Q: The target is a phage tail protein from Planctomycetia, possibly a single domain of it: MPINDFSVGKDVSLTVVTSYGTMKFAGLTDFSADPMTTDLKSKALDGTPRFGFIPDGYKGSFKLDRMDPTVDNYWAQVEADYYAGKNQKAGTISEIITEADGSITEWRYTGVILRLEKSGDWGGDKKVEQSITFEAAKKIKVA

The starting design is a 68-residue minibinder: SDENGALYLVKKDGKYYLILYDKKKRKILDEEEIDEEEAKAYKELFEERPNKNQGFYEEGEYEKIINQ

Folding the sequences together gives this model.
Amino acid sequence: MPINDFSVGKDVSLTVVTSYGTMKFAGLTDFSADPMTTDLKSKALDGTPRFGFIPDGYKGSFKLDRMDPTVDNYWAQVEADYYAGKNQKAGTISEIITEADGSITEWRYTGVILRLEKSGDWGGDKKVEQSITFEAAKKIKVA
Amino acid sequence: SDENGALYLVKKDGKYYLILYDKKKRKILDEEEIDEEEAKAYKELFEERPNKNQGFYEEGEYEKIINQ
Repeated sequence: MPINDFSVGKDVSLTVVTSYGTMKFAGLTDFSADPMTTDLKSKALDGTPRFGFIPDGYKGSFKLDRMDPTVDNYWAQVEADYYAGKNQKAGTISEIITEADGSITEWRYTGVILRLEKSGDWGGDKKVEQSITFEAAKKIKVA
Repeated sequence: SDENGALYLVKKDGKYYLILYDKKKRKILDEEEIDEEEAKAYKELFEERPNKNQGFYEEGEYEKIINQ
């Protein structure tokens, strides 16, 4: 019987697939992804305003304690390709959630463009935190 | 609950395509040609977690899936 009915961060893992291969993050500490919308405003012929929105993808971020050069190598490849005149290709994020009852929920974000936000600060005996932001075109449930 | 989205890797005429498919609407939502290295990564992803909403298919197999 689960002791905790709430989801917590340790119940989430990520697999990221890009044109450079697969990334997994043993040190993942944070993940968020929120829908974006574009507001619509118009007036009817009688002058009455009408409001709505359209879905406009997702924005998010994730953070990790650096345990290997995975993120650094990825970003180096992005920069090398940019200066070689190549466009960054979209990738995929697989978000895997272990639910309280032991079942698995898997969300997949497609059309993902990643940016390295913080490559990390090195100091003394402190952990080095890295952060990545992303935008995604769509989110689907696969499990 | 029903799973409506599927991610298919399809090999067609020697090329690989990553297809996002809506099973409920029976509609391709997105299709992207990808190179062989990226295709290998998706094959590995799909093999790690087998399920009915993802897979690698040759064109004929894919057509049977979406036309059933």

A: All structures and binding outcomes here are computed predictions, and none has been measured.

Q: The first round makes Leu20Asn in the binder's second strand and Ile34Thr in a loop. The start has no reliable placement on the target, so their contacts are unknown. Does predicted binding drop?

A: Yes, it drops, and the start remains the baseline. The variant has no reliable placement either, so contacts cannot explain why.

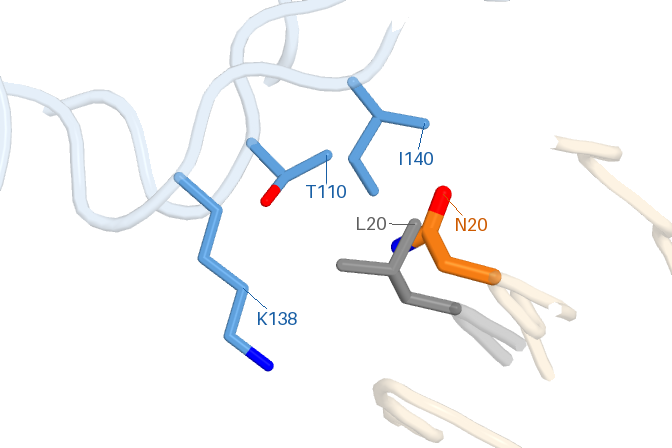
Leu20Asn, with the old side chain in gray, the new one in orange, and target Thr110, Lys138 and Ile140 in blue. In every panel, a dashed line is a polar contact in that particular model; a bond that most other predictions lack is treated as absent in the text.

Q: Arg49Lys changes a binder loop residue whose contacts are also unknown. True or false: variant and baseline are predicted to bind about equally?

A: False; the variant is predicted to bind worse and is dropped. Lysine keeps the positive charge, but without a settled pose the cause is unclear.

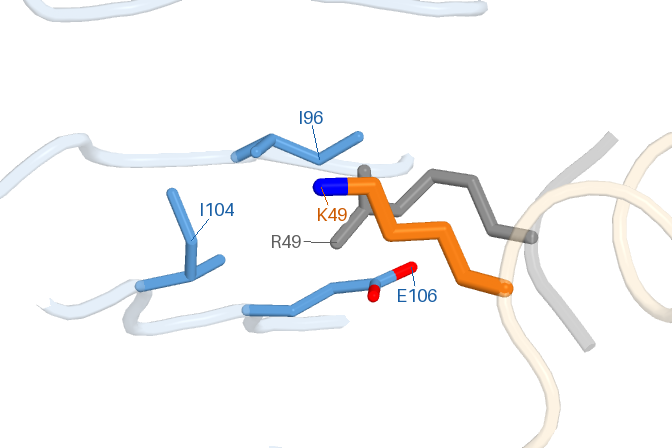
Arg49Lys, shown with target Ile96, Ile104 and Glu106.

Q: Gly5Ile in the binder's first strand comes with Glu37Val in its first helix, again with no known contacts. Do they improve recognition of the target?

A: Yes, predicted recognition improves, and both enter the baseline. A defined pose appears, with binder Ile5 against target Ile140 and binder Val37 against target Tyr20. These hydrophobic contacts may anchor the binder, though neither mutation can be credited alone.

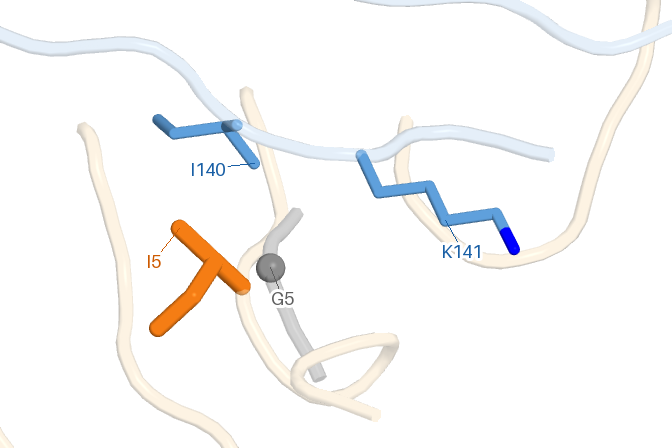
Gly5Ile, shown with target Ile140 and Lys141.

Q: In that helix, binder Tyr42 rests on target Val17 and Thr92 and hydrogen-bonds to the threonine. Is binding impaired by Tyr42Phe?

A: Yes, it is predicted to be impaired, so tyrosine stays. The pose becomes uncertain. Phenylalanine lacks only the hydroxyl, which suggests that hydrogen bonding helps seat the ring.

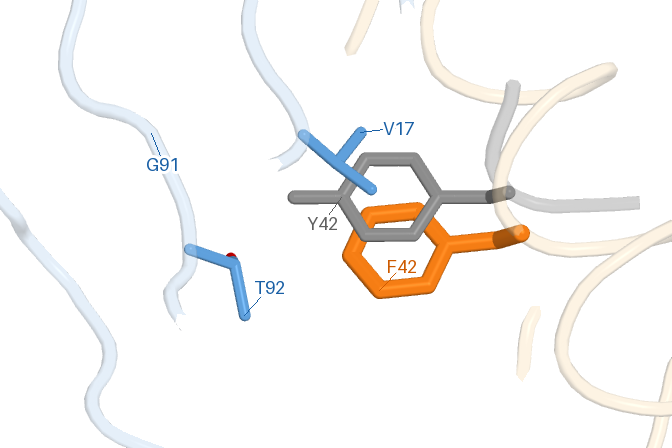
Tyr42Phe, shown with target Val17, Gly91 and Thr92.

Q: Binder Arg49 now lies against target Ile96. Compared with the baseline, does Arg49Tyr improve binding?

A: No, predicted binding is on a par, and arginine stays. Tyrosine also meets target Ile96. Elsewhere, binder Ala41 and Leu45 gain contacts with target Thr22 and Ser94 respectively, and binder Asn51 hydrogen-bonds to target Glu106. Extra contacts do not necessarily make a better design.

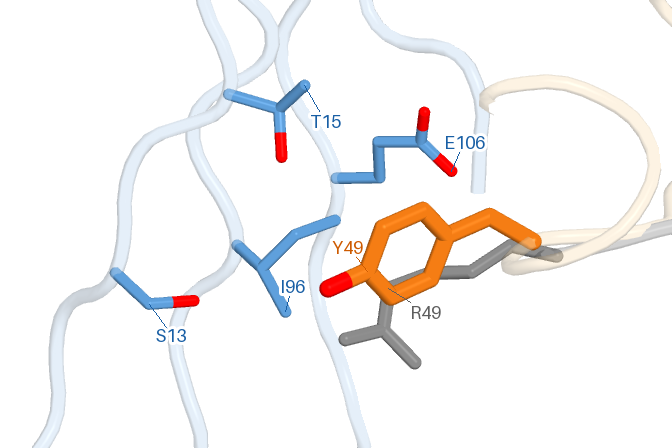
Arg49Tyr, shown with target Ser13, Thr15, Ile96 and Glu106.

Q: Leu7, in the binder's first strand, leans on target Arg108. Judge the Leu7Pro variant: does binding drop?

A: No, predicted binding climbs, and proline joins the baseline. It sits against target Ile140. Binder Glu3 now meets target Lys141, binder Leu45 reaches target Arg108, and binder Asn53 hydrogen-bonds to the backbone of target Val142. Proline often disrupts strands, but here its rigidity may favor a shape that fits the target's C-terminal strand.

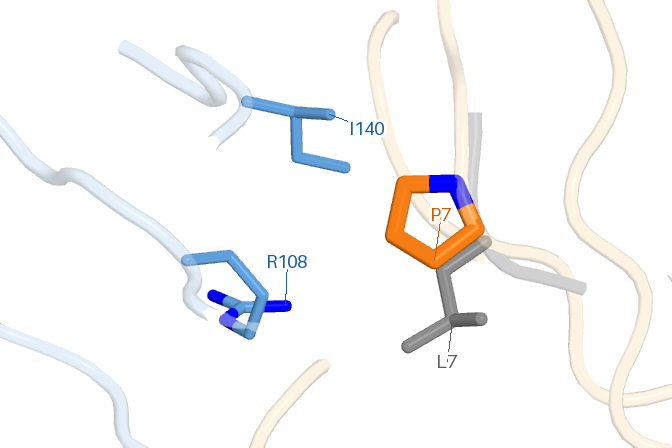
Leu7Pro, shown with target Arg108 and Ile140.

Q: Next come Asp35Glu and Glu38Tyr. Binder loop residue Asp35 grazes target Ser19, while helix residue Glu38 contacts target Thr18 and Ser19 and forms a salt bridge with target Lys89. True or false: binding stays about equal?

A: False; the variant is predicted to bind far worse and is discarded. It has no dependable pose. A bulky ring replacing Glu38 may fit poorly against the polar target loop, but Asp35Glu could also contribute.

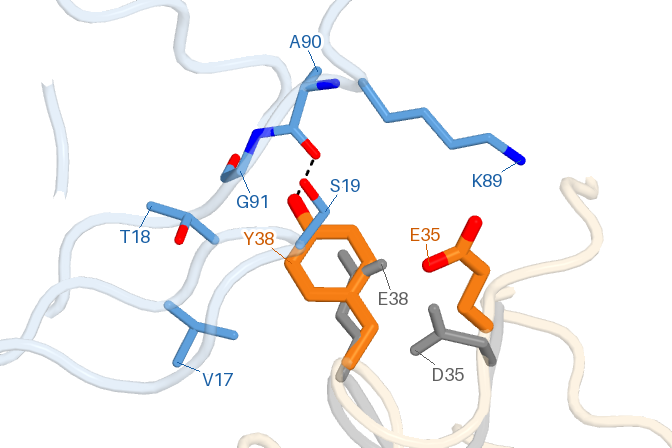
Glu38Tyr and Asp35Glu, shown with target Thr18, Ser19 and Lys89.

Q: Phe46, in the binder's first helix, only brushes target Arg108. Does Phe46Leu confer improved recognition?

A: Yes, modelled recognition improves, and leucine is kept. Its contact with target Arg108 is just as light, but others shift. Binder Pro7 moves from target Ile140 to Val142, binder Leu20 gains target Ile140, and binder Leu45 gains target Ser94. Binder Glu32 and Glu38 lose their salt bridges to target Lys89. The smaller side chain may let neighbors settle, with packing outweighing those lost bridges.

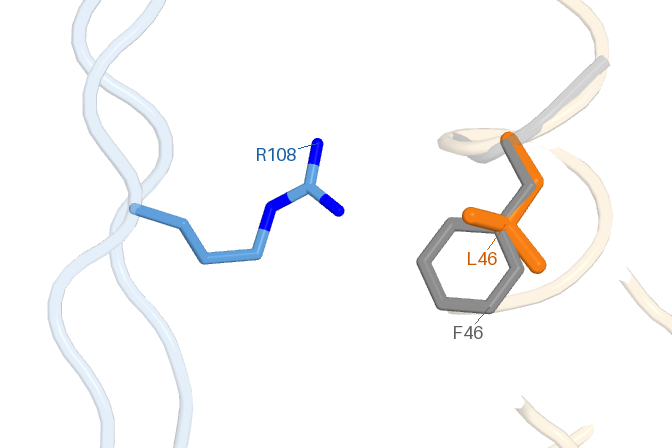
Phe46Leu, shown with target Arg108.

Q: In a binder loop, Asn51 skims target Val142 and Ala143, and Asn53 hydrogen-bonds to the backbone of target Lys141. Is binding impaired by Asn51Val with Asn53Val?

A: Yes, predicted binding is severely impaired, and both asparagines stay. No clear pose remains. Valine's side chain cannot hydrogen-bond and tolerates fewer turn shapes than asparagine, which could matter at either position.

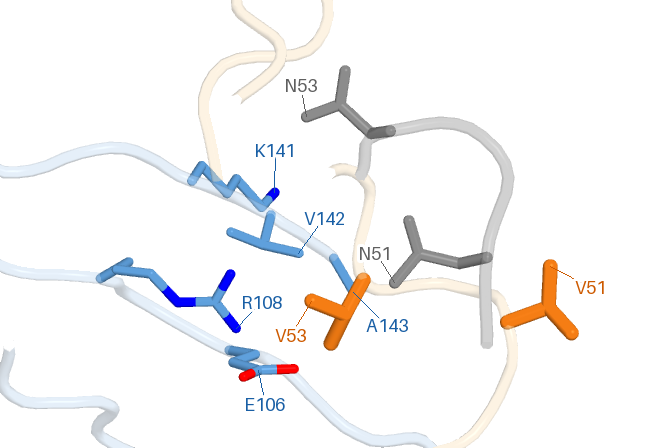
Asn53Val and Asn51Val, shown with target Lys141, Val142 and Ala143.

Q: Binder helix residue Val37 now lightly touches target Ser19, Tyr20 and Gly21, while binder Ala41 nestles against target Val17 and Gly21. Does Val37Glu with Ala41Phe improve on the baseline?

A: No, predicted binding declines sharply, and neither is kept. The binder loses its defined placement. Phenylalanine may be too large where the helix approaches so closely, and glutamate returns a charge to a nonpolar contact; their effects cannot be separated.

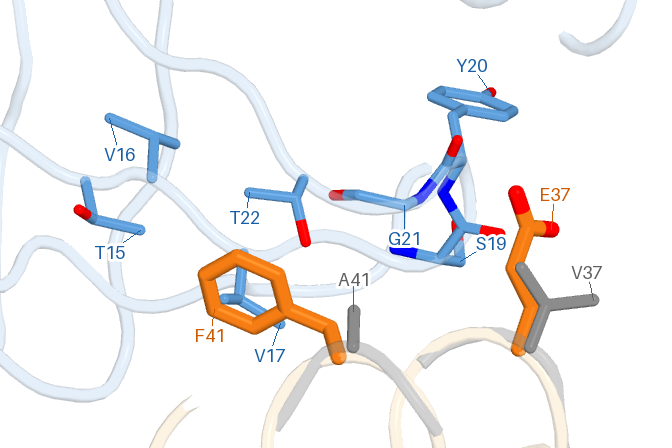
Ala41Phe and Val37Glu, shown with target Val17, Tyr20, Gly21 and Thr22.

Q: Now judge Ala41Val with Tyr42Phe. Binder Ala41 sits on target Val17 and Gly21, and binder Tyr42 on target Val17 and Thr92. Does binding drop?

A: Yes, computed binding drops steeply, so the baseline stands. The pose is unresolved. Tyr42Phe is unfavorable alone in an earlier round, so the missing hydroxyl is a plausible cause, perhaps compounded by crowding from the branched valine.

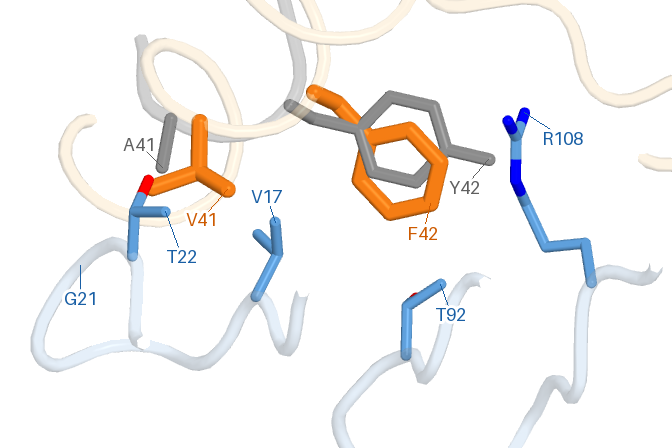
Tyr42Phe and Ala41Val, shown with target Val17, Gly21, Thr92 and Arg108.

Q: This round pairs Ser1Asn with Leu45Trp. Binder Ser1 has no stable contact, whereas Leu45, on the helix, fits among target Thr15, Val17, Ser94 and Arg108. True or false: variant and baseline bind about equally?

A: False; the variant is expected to bind far worse and is set aside. No convincing pose emerges. Tryptophan probably overfills leucine's place on the target's strands, although it is not tested alone.

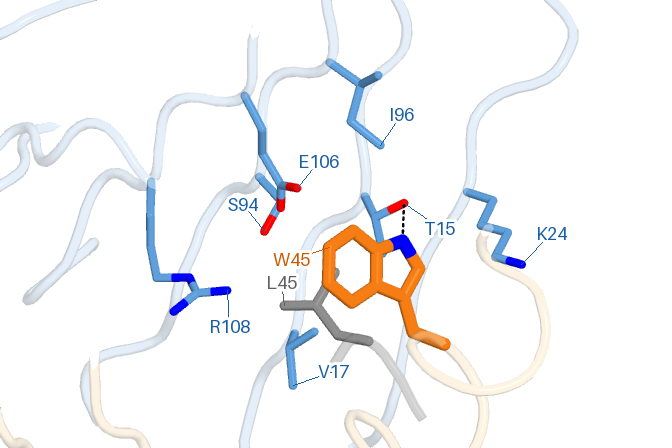
Leu45Trp, shown with target Thr15, Val17, Ser94 and Arg108.

Q: Glu48, on the same binder helix, forms a salt bridge with target Lys24. Does Glu48Arg improve recognition?

A: No, predicted recognition worsens greatly, and glutamate stays. The variant cannot be placed reliably. Reversing the charge likely turns attraction to target Lys24 into repulsion.

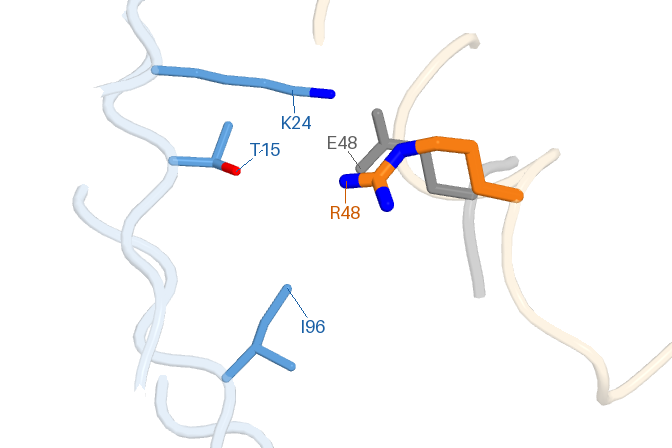
Glu48Arg, shown with target Thr15, Lys24 and Ile96.

Q: Binder loop residue Asp35 makes glancing contact with target Ser19 and Lys89. Is binding impaired by Asp35Tyr?

A: Yes, heavily impaired in the prediction, so the baseline is unchanged. There is no trustworthy pose. Losing such light contacts hardly explains this; the large ring may crowd the interface edge or distort the loop.

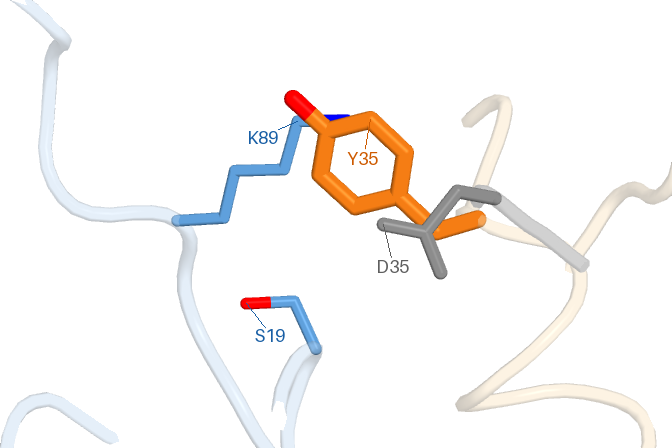
Asp35Tyr, shown with target Ser19 and Lys89.

Q: Binder strand residue Leu20 presses against target Thr110 and Ile140, and binder Arg49 now just reaches target Ile104 and Glu106. Does Leu20Ile with Arg49Ile bind better than the baseline?

A: No, predicted binding declines drastically, and both are dropped. The placement becomes uncertain. Isoleucine branches closer to the backbone, which might spoil the fit at position 20, while Arg49Ile removes a positive charge near target Glu106. Either could be responsible.

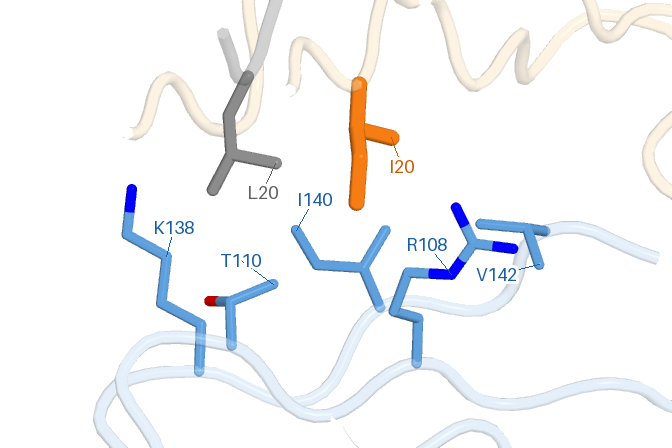
Leu20Ile, shown with target Thr110, Lys138 and Ile140.

Q: Glu32, in the binder's third strand, grazes target Ala90. Binder loop residue Gln54 hydrogen-bonds to target Arg108 and rests on target Val142. Judge Glu32Arg with Gln54Pro: does binding drop?

A: Yes, modelled binding drops a long way, and neither is adopted. No settled pose survives. Proline cannot supply glutamine's hydrogen bond, and the new arginine may be repelled by target Lys89, but their shares are unknown.

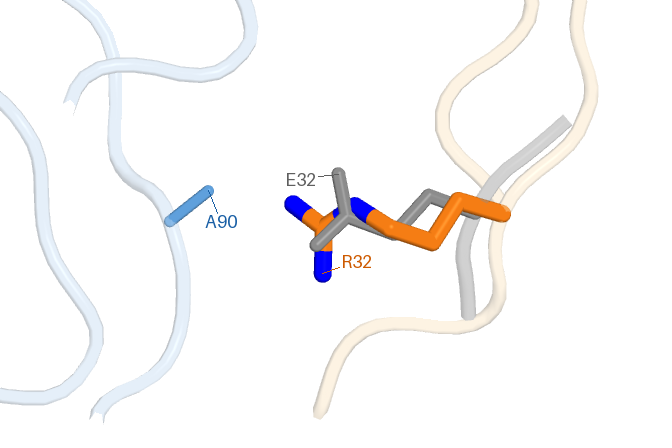
Glu32Arg, shown with target Ala90.

Q: Next are Ser1Ala and Asn53Arg. Binder Ser1 has no lasting contact, and binder Asn53 hydrogen-bonds to the backbone of target Lys141. True or false: binding is about equal to the baseline's?

A: False; predicted binding is far worse, and the pair is discarded. Binder Arg53 keeps that bond and touches target Val142, binder Ala1 meets target Lys141, and binder Asn51 bonds to the backbone of target Val142. However, binder Ile5, Leu20 and Glu38 lose their respective contacts with target Ile140, Thr110 and Ser19. The gains seem to cost more valuable packing.

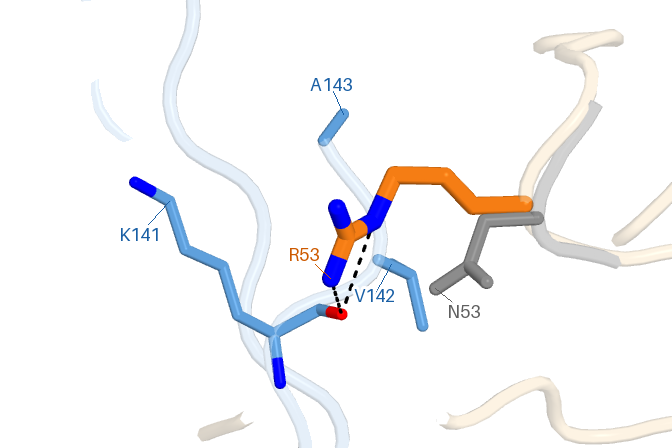
Asn53Arg, shown with target Lys141, Val142 and Ala143.

Q: Binder Asp35 still brushes target Ser19 and Lys89, while Glu63, in the binder's second helix, has no consistent contact. Does Asp35Gly with Glu63Leu improve recognition?

A: Yes, predicted recognition improves, and both join the baseline. Neither new residue holds a target contact, and binder Asn53 loses its bond to target Lys141, so contacts do not explain the gain. Glycine may relax the loop, or leucine may stabilize its helix.

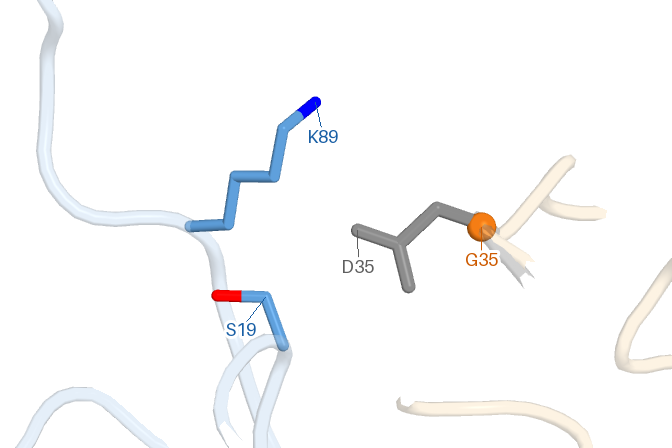
Asp35Gly, shown with target Ser19 and Lys89.

Q: Which design is best overall?

A: This latest baseline, carrying Gly5Ile, Leu7Pro, Asp35Gly, Glu37Val, Phe46Leu and Glu63Leu. It has a confidently modelled interface and is predicted to bind far better than the start. Its sequence is: SDENIAPYLVKKDGKYYLILYDKKKRKILDEEEIGEVEAKAYKELLEERPNKNQGFYEEGEYLKIINQ

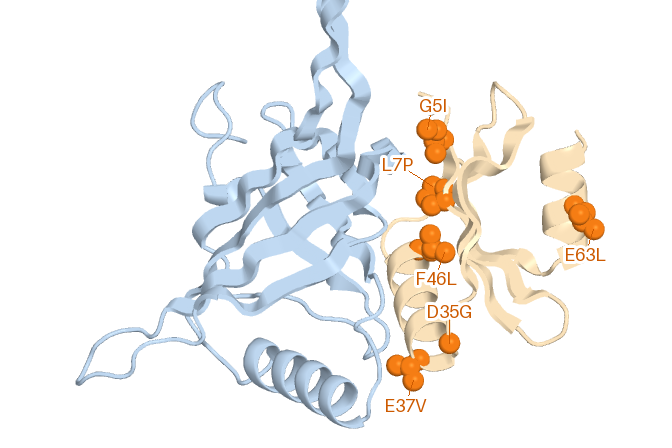
The whole final complex, with the target in pale blue, the binder in pale orange, and side chains that differ from the start as orange spheres.

Q: What does this target want from a binder?

A: The predictions favor a closely fitted helix. Binder Val37 offers a nonpolar side chain to target Tyr20, binder Glu38 lies along target Thr18 and Ser19, and the small binder Ala41 fits against target Val17, Gly21 and Thr22. Binder Tyr42 supplies a ring for target Val17 and Thr92, plus a hydrogen bond, now to target Arg108. The medium-sized binder Leu45 sits among target Thr15, Val17, Ser94 and Arg108.

They also favor a hydrophobic patch, with binder Ile5, Pro7 and Leu20 covering target Ile140, Val142 and Thr110, flanked by binder Glu3 on target Lys141. Polar partners complete the site: binder Glu48 pairs with target Lys24, and binder Gln54 hydrogen-bonds to target Arg108. Binder Arg49 pairs with target Glu106, though tyrosine does about as well there in an earlier baseline.

On the binder, the predictions most clearly disfavor losing the hydroxyl at 42, a positive charge at 48 and tyrosine at 35. Paired mutations suggest, less firmly, avoiding extra bulk at 38, 41 and 45, replacing Leu20, or altering the polar loop residues at 51, 53 and 54.